# Fitting an antibody to an acidic, partly nonpolar site on a CdiI protein

How does a binder cover nonpolar side chains when carboxylates lie among them? Burying hydrocarbon is generally favorable, but stripping water from a charge or a backbone polar group is costly unless a new partner takes its place. This is the problem posed by a largely helical site on the CdiI immunity protein domain-containing protein from Nocardioides. The binder is an antibody Fv.

Target: MTAASEAEWPALWHLMGAYLHQDFDAFGTIDENIDLFVVDSPDLAPALPSEIDRALRALPTEAALEAFVDDLGCQVRAPDNLTYREWLTRIADRVRAATA

Starting antibody: VH: DVQLQESGPSLVKPSQTLSLTCSVTGDSITDRLWSWIRKFPGNRLEYMGYVLNDRFTFYNPSLKSRISITRDTSKNQYYLDLNSVTTEDTATYYCANASGVYWGQGTLVTVSA VL: DIVLTQSPATLSVTPGNSVSLSCRASQSVLSRLHWYQQKSHESPRLLIKFASESISGIPSRFSGSGSGTDFTLSINSVETEDFGMYFCQQRYTYLSTFGGGTKLEIK

Structure prediction before any mutation:
């Protein structure tokens, strides 16, 4: 069973718990909050894409991905037009591009 | 409608701890971002930090060895503790929500012997 | 730290005239810049968010523009209630910073 913890998932833990909170829109869109994470967390942000890749391999269903993201402390749902798998993939791609 | 109100002492002696309370009504403080900001004589505003939940706080690096921001969700309050104050900490202290739409009225704290 | 430089420091204006207040950032903050008014003995009042977005309850004579490093708050046809301090704030990083302010006063 994959459990959400800071020790196991440090970049995802910080992105989801500290940036995708109920007041995210005081700082911008969801994507702009992801960008803020990259600016604020240069030591963590480069590891985020590999953490996402690992989570996607370990969690084959949408229900498992949603529960994992909730356990990380995320207060934001995937956009209506995306599955959690698609959403996490887009986040990984965005951070990979910003940290390349 | 959300309202914030600062309370605490108006006079603190150098080397003591400045402790303030922000009481929030009209919304729960749980899982939201709550800030402290201060305004010095001469109209300079300084962002002091925030509390979000039990896992995450942020402190202005210039204050990080002296500042603590905590909360009590059962009282719907959050707190500022600033240790080892000097006269340079004399300011009006504000609590505010994340967006800056809601601010407390401000409380002047004077640090003087 | 991201430094915000506001100019002028003091702006004297006759009511009915229009003014522009400047805020310049030491590095790009994209559009994550916000404007506040603060009158004597009052708390800051949010006027404009994200450089140009309006706030409910704020008169339409207040508008904002700019992106990157250069931002402007415009007040069309200044009213006597508008006199006071104006501050810009960036929230591009969690270490938010404020400009030094512009005092708007009657000429």
């Amino acid at each position: 069973m994959t459990a959400a913890s800071e020790a196991e998932w440090p970049a995802l833990w910080h992105l989801m718990g500290a940036y995708l909170h109920q007041d995210f829109d005081a700082f911008g869109t969801i994507d702009e909050n992801i960008d803020l994470f990259v600016v604020d967390s240069p030591d963590l942000a480069p590891a985020l894409p590999s953490e996402i890749d690992r989570a996607l391999r370990a969690l084959p269903t949408e229900a498992a991905l949603e529960a994992f993201v909730d356990d990380l402390g995320c207060q934001v749902r995937a956009p209506d037009n995306l599955t959690y798998r698609e959403w996490l993939t887009r986040i990984a791609d965005r951070v990979r591009a910003a940290t390349a | 409608d959300v309202q914030l109100q600062e309370s605490g002492p108006s006079l603190v002696k150098p080397s003591q701890t400045l402790s303030l309370t922000c009481s929030v009504t009209g919304d729960s403080i749980t899982d939201r971002l709550w800030s402290w900001i201060r305004k010095f004589p001469g109209n300079r505003l300084e962002y002091m930090g925030y509390v979000l939940n039990d896992r995450f706080t942020f402190y202005n690096p210039s204050l990080k060895s002296r500042i603590s921001i905590t909360r009590d969700t059962s009282k719907n309050q959050y707190y500022l503790d600033l240790n080892s104050v000097t006269t340079e900490d004399t300011a009006t202290y504000y609590c505010a929500n994340a967006s800056g739409v809601y601010w407390g009225q401000g409380t002047l704290v004077t640090v003087s012997a | 730290d991201i430094v915000l430089t506001q100019s002028p420091a003091t702006l004297s204006v006759t009511p009915g005239n229009s003014v522009s207040l400047s805020c310049r950032a030491s590095q790009s903050v994209l559009s994550r810049l916000h404007w506040y008014q603060q009158k004597s003995h009052e708390s800051p009042r949010l006027l404009i968010k994200f450089a140009s977005e309006s706030i409910s309850g704020i008169p339409s004579r207040f508008s904002g523009s700019g992106s990157g490093t250069d931002f402007t708050l415009s007040i069309n046809s200044v009213e006597t209630e508008d006199f006071g301090m104006y501050f810009c704030q960036q929230r591009y990083t969690y270490l938010s910073t404020f400009g030094g302010g512009t005092k708007l006063e009657i000429k």

All structures here are predicted, and every outcome is computed from their interfaces rather than measured. The prefixes H: and L: mark the antibody's heavy and light chains, while target residues have no prefix. Numbering runs sequentially along each chain.

In the starting model, the heavy chain meets target residues from W13 to D23, along with F27 and L72. The light chain shares A18, H21 and F27 and extends to E32, L36 and V39. Each new design is built on, and compared with, the best so far, called the working design.

## Design 1: L:Y92R

L:Y92 in CDR-L3 rests against V39, and the replacement exchanges its ring for a flexible, positive side chain. Predicted affinity decreases sharply, so tyrosine stays. The complex can no longer be modelled reliably. A plausible reason is that valine offers a charge nothing to pair with, however acidic the wider surface is.

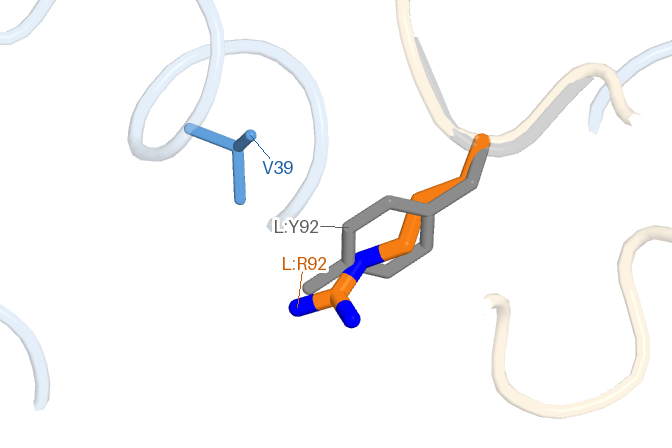
L:Y92R beside target V39, with the old side chain in gray, the new one in orange and the target in blue. Here and below, any dashes link polar atoms that lie close in one sampled model; the text goes by what most predictions agree on, which may be fewer bonds.

## Design 2: H:T30S

H:T30 in CDR-H1 only grazes Q22. Serine keeps its hydroxyl and removes its methyl group. The design ranks about the same and is not adopted. H:S30 makes no lasting contact, which suggests that the brush with Q22 contributes little.

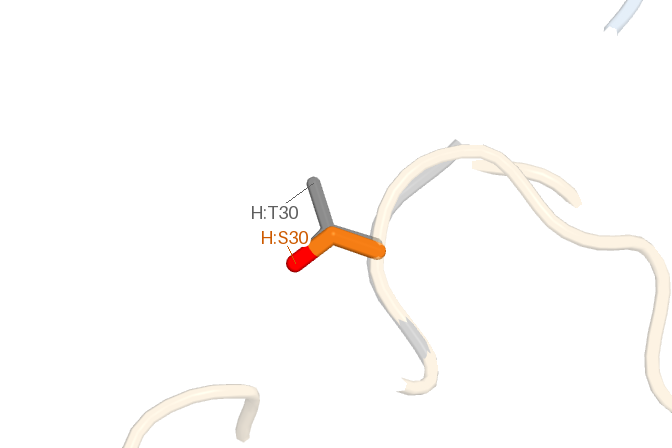
H:T30S, with no target residue near enough to be drawn.

## Design 3: H:T30G + L:T93I

Glycine removes the H:T30 side chain near Q22, while isoleucine replaces a CDR-L3 threonine that lightly touches L36, V39 and D40. Predicted affinity increases, and this becomes the working design.

H:G30 has no steady partner, but L:I93 settles against L36 and V39. A larger, nonpolar side chain meeting a nonpolar helix face is the likeliest explanation, although glycine could also help by changing its loop. The two effects are not separated.

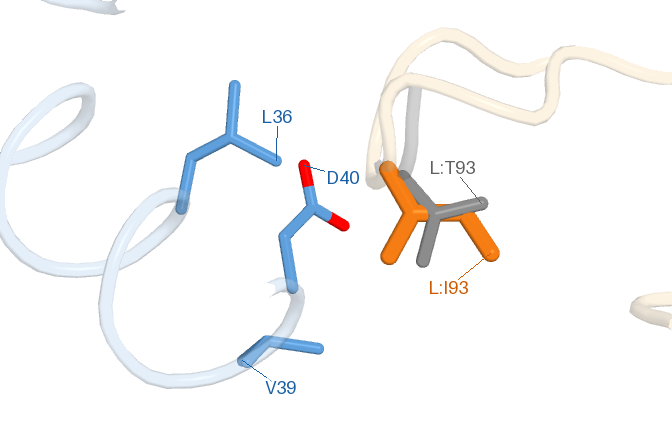
L:T93I with target L36, V39 and D40.

## Design 4: H:R32H + L:R32K

H:R32 in CDR-H1 contacts Q22 and forms a salt bridge with D23. L:R32 in CDR-L1 lies against target E32 and hydrogen-bonds to its backbone. With histidine and lysine in their respective places, the antibody outperforms the working design in silico, and both replacements are carried forward.

H:H32 still contacts Q22 and D23, with a hydrogen bond in place of the salt bridge. L:K32 forms a salt bridge with E32 and a hydrogen bond to the F27 backbone. Elsewhere, H:Y50 reaches F27, while H:L52 loses A18 and H:A98 loses D23. The shorter lysine may position its charge better than arginine, but either replacement could account for the gain.

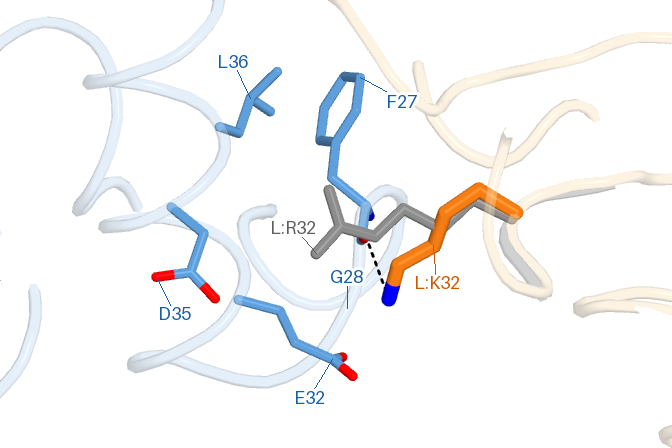
L:R32K among target F27, G28, E32, D35 and L36.

## Design 5: L:I93E + L:Y94E

Both of these CDR-L3 residues become glutamate. L:I93 covers L36 and V39. L:Y94 nestles against Y19, F27 and L36, hydrogen-bonds to H21 and the A18 backbone, and bonds to D40 through its own backbone. The design scores far below the working design and is dropped.

No dependable binding arrangement emerges. Together, the replacements probably sacrifice nonpolar burial while bringing negative charge close to D40.

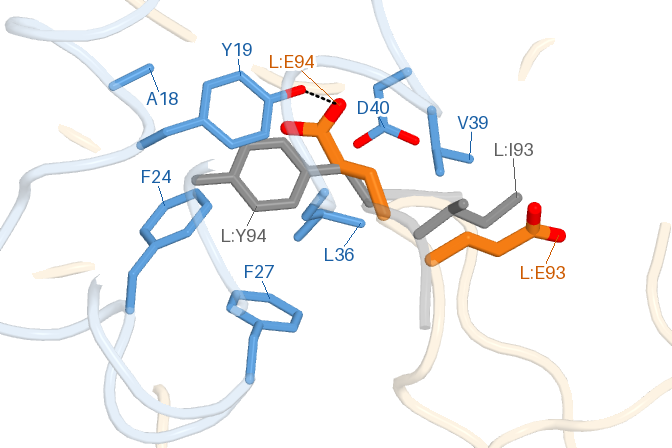
L:I93E + L:Y94E with target residues including Y19, F27, L36, V39 and D40.

## Design 6: L:I93L

Here L:I93, in contact with L36 and V39, becomes its isomer leucine. The design ranks worse, and isoleucine remains. L:L93 reaches V39 but loses L36. Because size and polarity hardly change, the position of the branch seems to determine the fit.

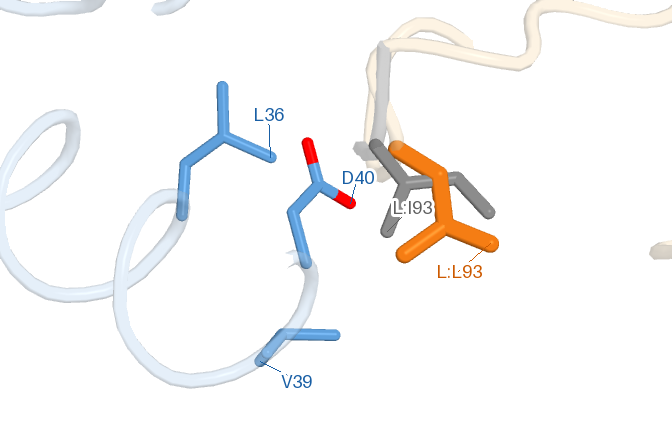
L:I93L facing target L36, V39 and D40.

## Design 7: H:G100F

H:G100 in CDR-H3 has no consistent contact with the target, and phenylalanine adds a large ring there. The result scores above the working design and takes its place.

H:F100 has no consistent target contact either. H:A98 regains D23, while H:L33 loses H21, H:Y50 loses F27, and L:R91 loses its hydrogen bond to the A26 backbone. These contacts do not explain the gain, though an indirect effect on loop shape is possible.

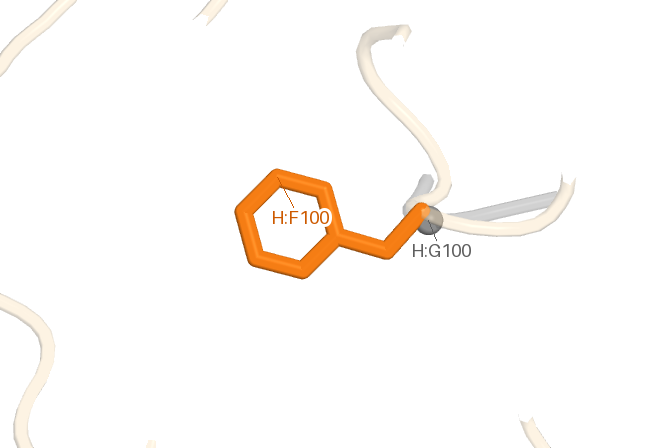
H:G100F, with no target residue within drawing range.

## Design 8: L:K32F

Phenylalanine replaces the lysine that pairs with E32 and bonds to the F27 backbone. Predicted affinity decreases steeply, so lysine is kept. The antibody's placement on the target becomes uncertain. A phenyl ring can reproduce neither polar interaction, and its bulk may also fit poorly.

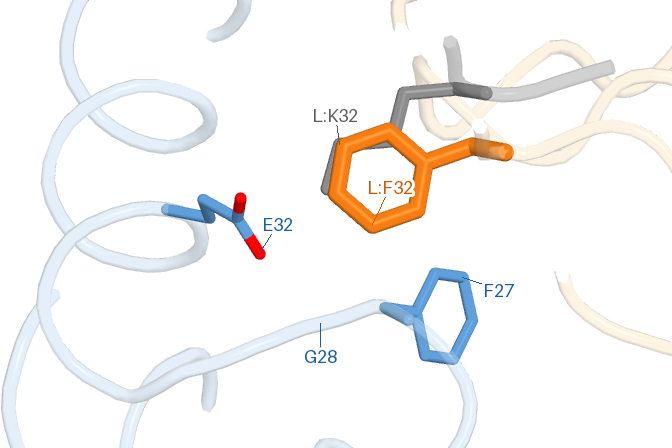
L:K32F beside target F27, G28 and E32.

## Design 9: H:Y50F + L:Y92V

H:Y50 in CDR-H2, which just brushes A18, loses its hydroxyl. L:Y92, lying against V39, shrinks to valine. Predicted affinity is essentially unchanged, and the working design stands.

H:F50 has no stable contact, and L:V92 only skims L36. Unless the replacements offset each other, the ring at L:92 is dispensable. This suggests that the trouble with L:Y92R lies more in adding arginine than in removing tyrosine.

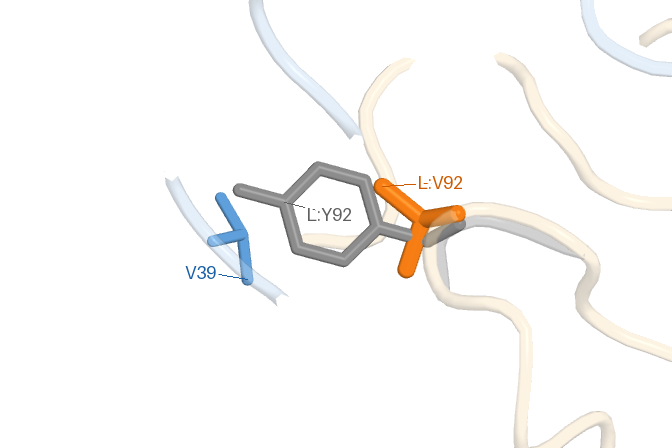
L:Y92V next to target V39.

## Design 10: H:N53Y + H:F56L

In CDR-H2, H:N53 makes glancing contact with G17, and H:F56 lies across W13, H14, G17 and A18. One position gains a ring as the other loses one. The design ranks far worse and is set aside.

The modelled complex is too uncertain to give contacts. Leucine may cover this helix less fully than a flat ring, tyrosine may crowd it, or both.

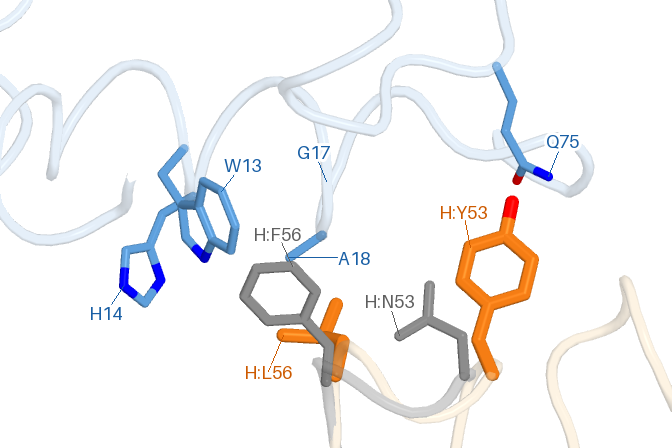
H:N53Y + H:F56L with target W13, H14, G17, A18 and Q75.

## Design 11: H:L33S + L:R91K

H:L33 in CDR-H1 and L:R91 in CDR-L3 both touch F27, and the backbone of H:L33 hydrogen-bonds to D23. With serine and lysine at these positions, the design underperforms badly in silico, and neither is retained.

H:S33 preserves the backbone bond but loses F27. L:K91 keeps F27 and bonds to the A26 backbone. Farther off, H:D31 loses its backbone bond to Q22, and packing is lost between L:K32 and E32 and between L:I93 and V39. Uncovering part of F27 may loosen the wider interface, although serine's share is not isolated.

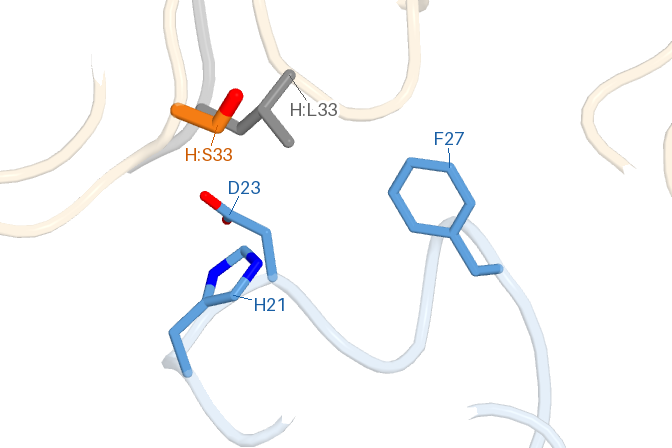
H:L33S near target H21, D23 and F27.

## Design 12: L:Y94K

Lysine replaces the tyrosine that sits among Y19, F27 and L36 and bonds to A18, H21 and D40. Predicted affinity decreases, and tyrosine stays.

L:K94 contacts only D40, retaining the backbone hydrogen bond. L:R91 trades F27 for a bond to A26, H:D31 loses its bond to Q22, and L:K32 fits less closely against E32. Placing a positive residue by an aspartate apparently cannot repay the loss of tyrosine's combined packing and hydrogen bonding.

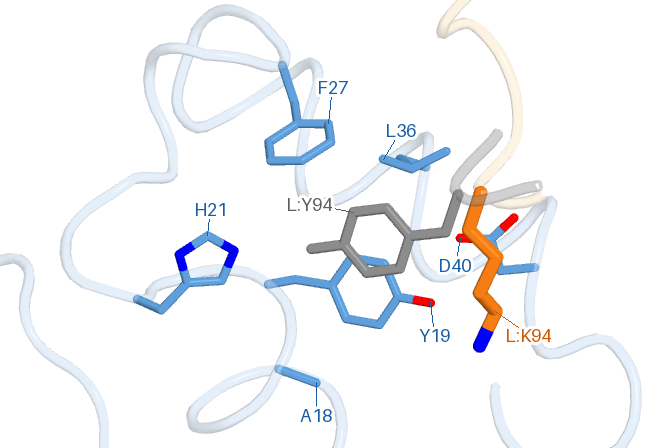
L:Y94K among target A18, Y19, H21, F27, L36 and D40.

## Design 13: H:L52Y + L:R91K

H:L52 in CDR-H2, which touches A18 and H21 in the working design, becomes tyrosine. L:R91, against F27, again becomes lysine. The pair scores below the working design and is discarded.

H:Y52 retains H21 but not A18. L:K91 keeps F27 and bonds to the A26 backbone, and H:L33 gains H21. Tyrosine may fit beside A18 less well than leucine, but a cost from lysine cannot be excluded.

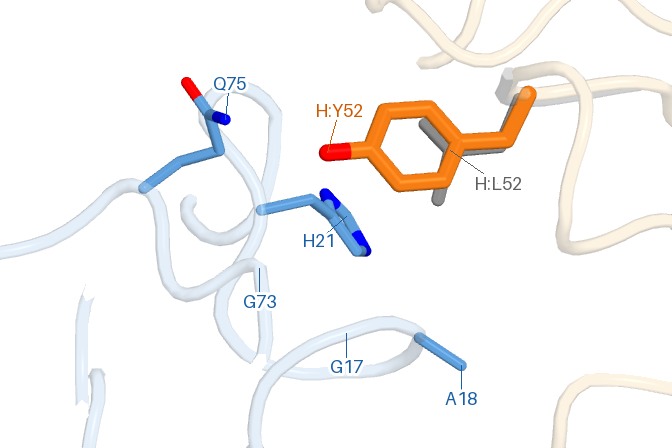
H:L52Y with target G17, A18, H21, G73 and Q75.

## Design 14: H:F56L + L:F50Y

Leucine replaces the H:F56 ring over W13, H14, G17 and A18. In CDR-L2, L:F50 rests on F27 and G28 and gains a hydroxyl. Predicted affinity decreases greatly, so both phenylalanines remain.

The prediction yields no trustworthy complex. H:F56L is shared with design 10, which makes it a suspect, but it has a companion replacement in both cases.

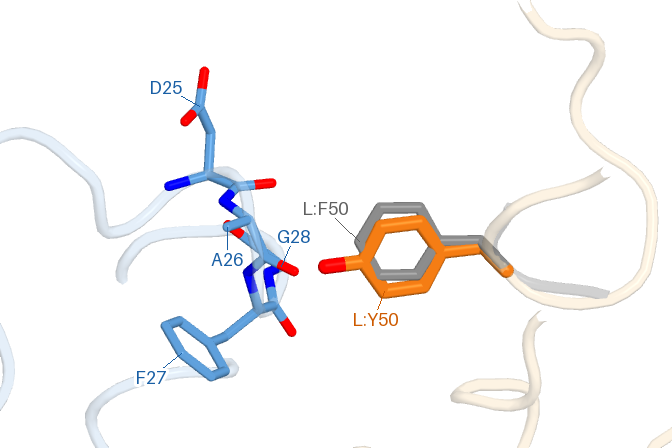
L:F50Y alongside target D25, A26, F27 and G28.

## Design 15: L:F50Y

The hydroxyl is now added alone to the ring that contacts F27 and G28. This design underperforms in silico and is not kept.

L:Y50 maintains those contacts and adds hydrogen bonds to the backbone from D25 through G28, so the contacts do not explain the loss. Perhaps the new bonds fail to repay the cost of dehydrating the hydroxyl. The drop is smaller than in design 14, implying that H:F56L does additional harm there.

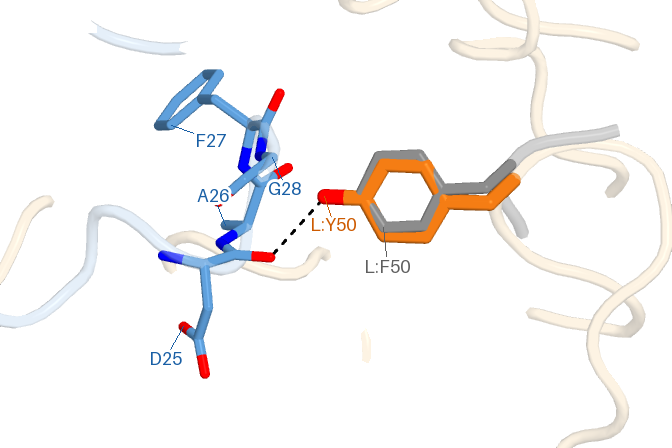
L:F50Y and the target segment from D25 to G28.

## Design 16: H:N53T + L:K32H

Threonine replaces H:N53, at the fringe of G17. Histidine replaces L:K32, the partner of E32 and the F27 backbone. The design ranks worse, leaving the working design unchanged.

H:T53 has no persistent contact, and H:D31 gains a hydrogen bond to Q75. L:H32 keeps the F27 bond and still touches E32, but forms no salt bridge. Histidine is mostly uncharged at neutral pH, so the missing ion pair is a reasonable explanation, though H:N53T may contribute.

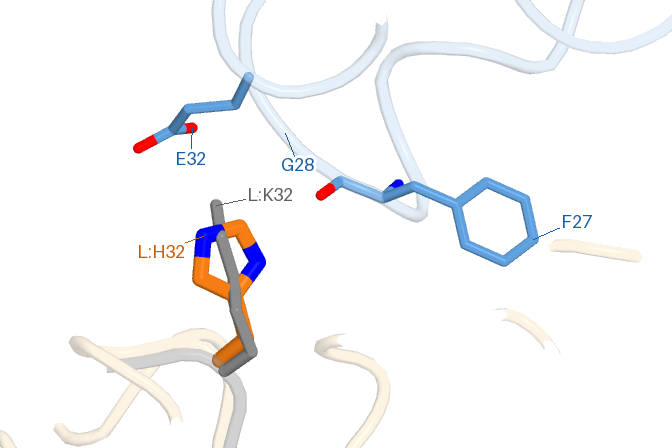
L:K32H with target F27, G28 and E32.

## Design 17: H:L33K

H:L33, with its side chain on F27 and its backbone bonded to D23, becomes lysine. The design scores far below the working design, and leucine is retained.

H:K33 keeps the D23 bond and adds one to the A18 backbone, but leaves F27. L:R91 regains its bond to A26, while L:Y94 loses its bond to H21 and H:R55 its bond to the D71 backbone. A charge in this nonpolar spot probably disturbs its neighbors as well as weakening the packing.

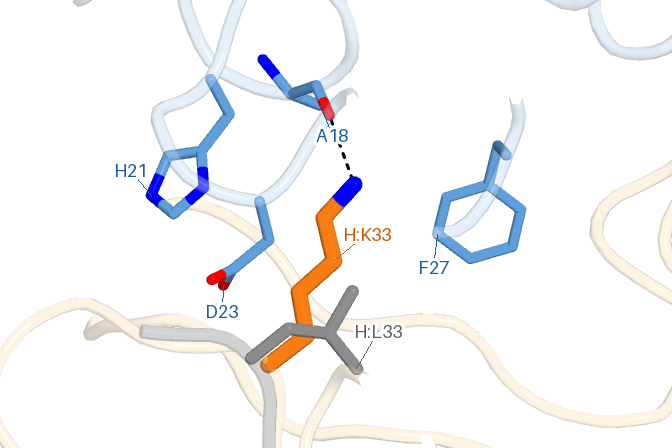
H:L33K among target A18, H21, D23 and F27.

## Design 18: H:L52T

The leucine against A18 and H21 becomes a shorter, more polar threonine. Predicted affinity decreases, and the replacement is rejected. H:T52 has no steady hold on the target, although H:L33 adds packing with D23. Threonine seems too short to fill the space that leucine occupies.

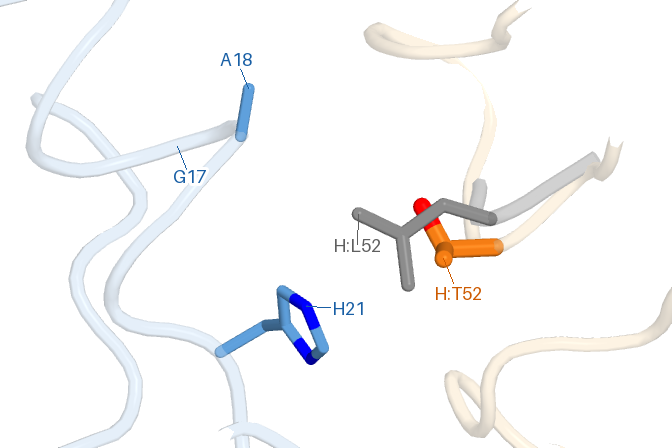
H:L52T beside target G17, A18 and H21.

## The final design and what the target wants

The best design overall is design 7, which carries H:T30G + H:R32H + H:G100F + L:R32K + L:T93I. It ranks far better than the starting antibody, and its interface is predicted with confidence.

Final antibody: VH: DVQLQESGPSLVKPSQTLSLTCSVTGDSIGDHLWSWIRKFPGNRLEYMGYVLNDRFTFYNPSLKSRISITRDTSKNQYYLDLNSVTTEDTATYYCANASFVYWGQGTLVTVSA VL: DIVLTQSPATLSVTPGNSVSLSCRASQSVLSKLHWYQQKSHESPRLLIKFASESISGIPSRFSGSGSGTDFTLSINSVETEDFGMYFCQQRYIYLSTFGGGTKLEIK

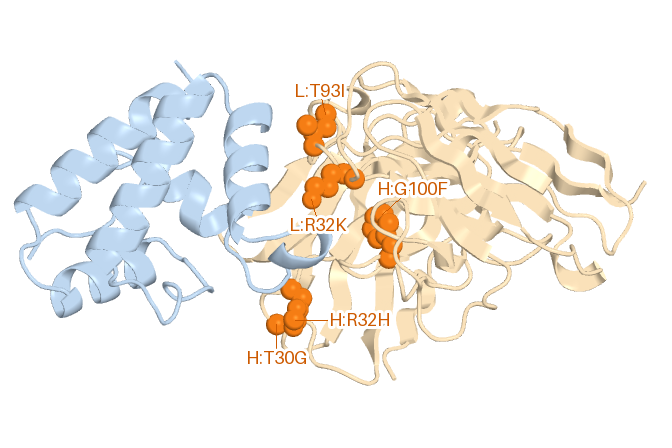
The final complex, with the target in pale blue, the antibody in pale orange and the side chains that differ from the start as orange spheres.

The predictions favor closely fitted nonpolar side chains across this site: leucine at H:33 and phenylalanine at L:50 against F27, leucine at H:52 against A18 and H21, and isoleucine at L:93 against L36 and V39. They favor tyrosine at L:94, where packing and hydrogen bonding combine, and probably an aromatic ring at H:56 over the helix from W13 to A18.

Polar groups are favored where they meet a specific partner. Lysine at L:32 pairs with E32 and histidine at H:32 bonds to D23, although their benefit is seen only jointly. H:R55 and L:R91 also contribute contacts, while H:F100 helps for reasons the interface does not reveal.

The predictions argue against adding charge at H:33 or along L:92 to L:94 merely because the target is acidic. They also disfavor shortening H:L52, moving the branch of L:I93, removing the charge of L:K32 and adding a hydroxyl to L:F50. On this surface, extra modelled hydrogen bonds are no guarantee of higher predicted affinity.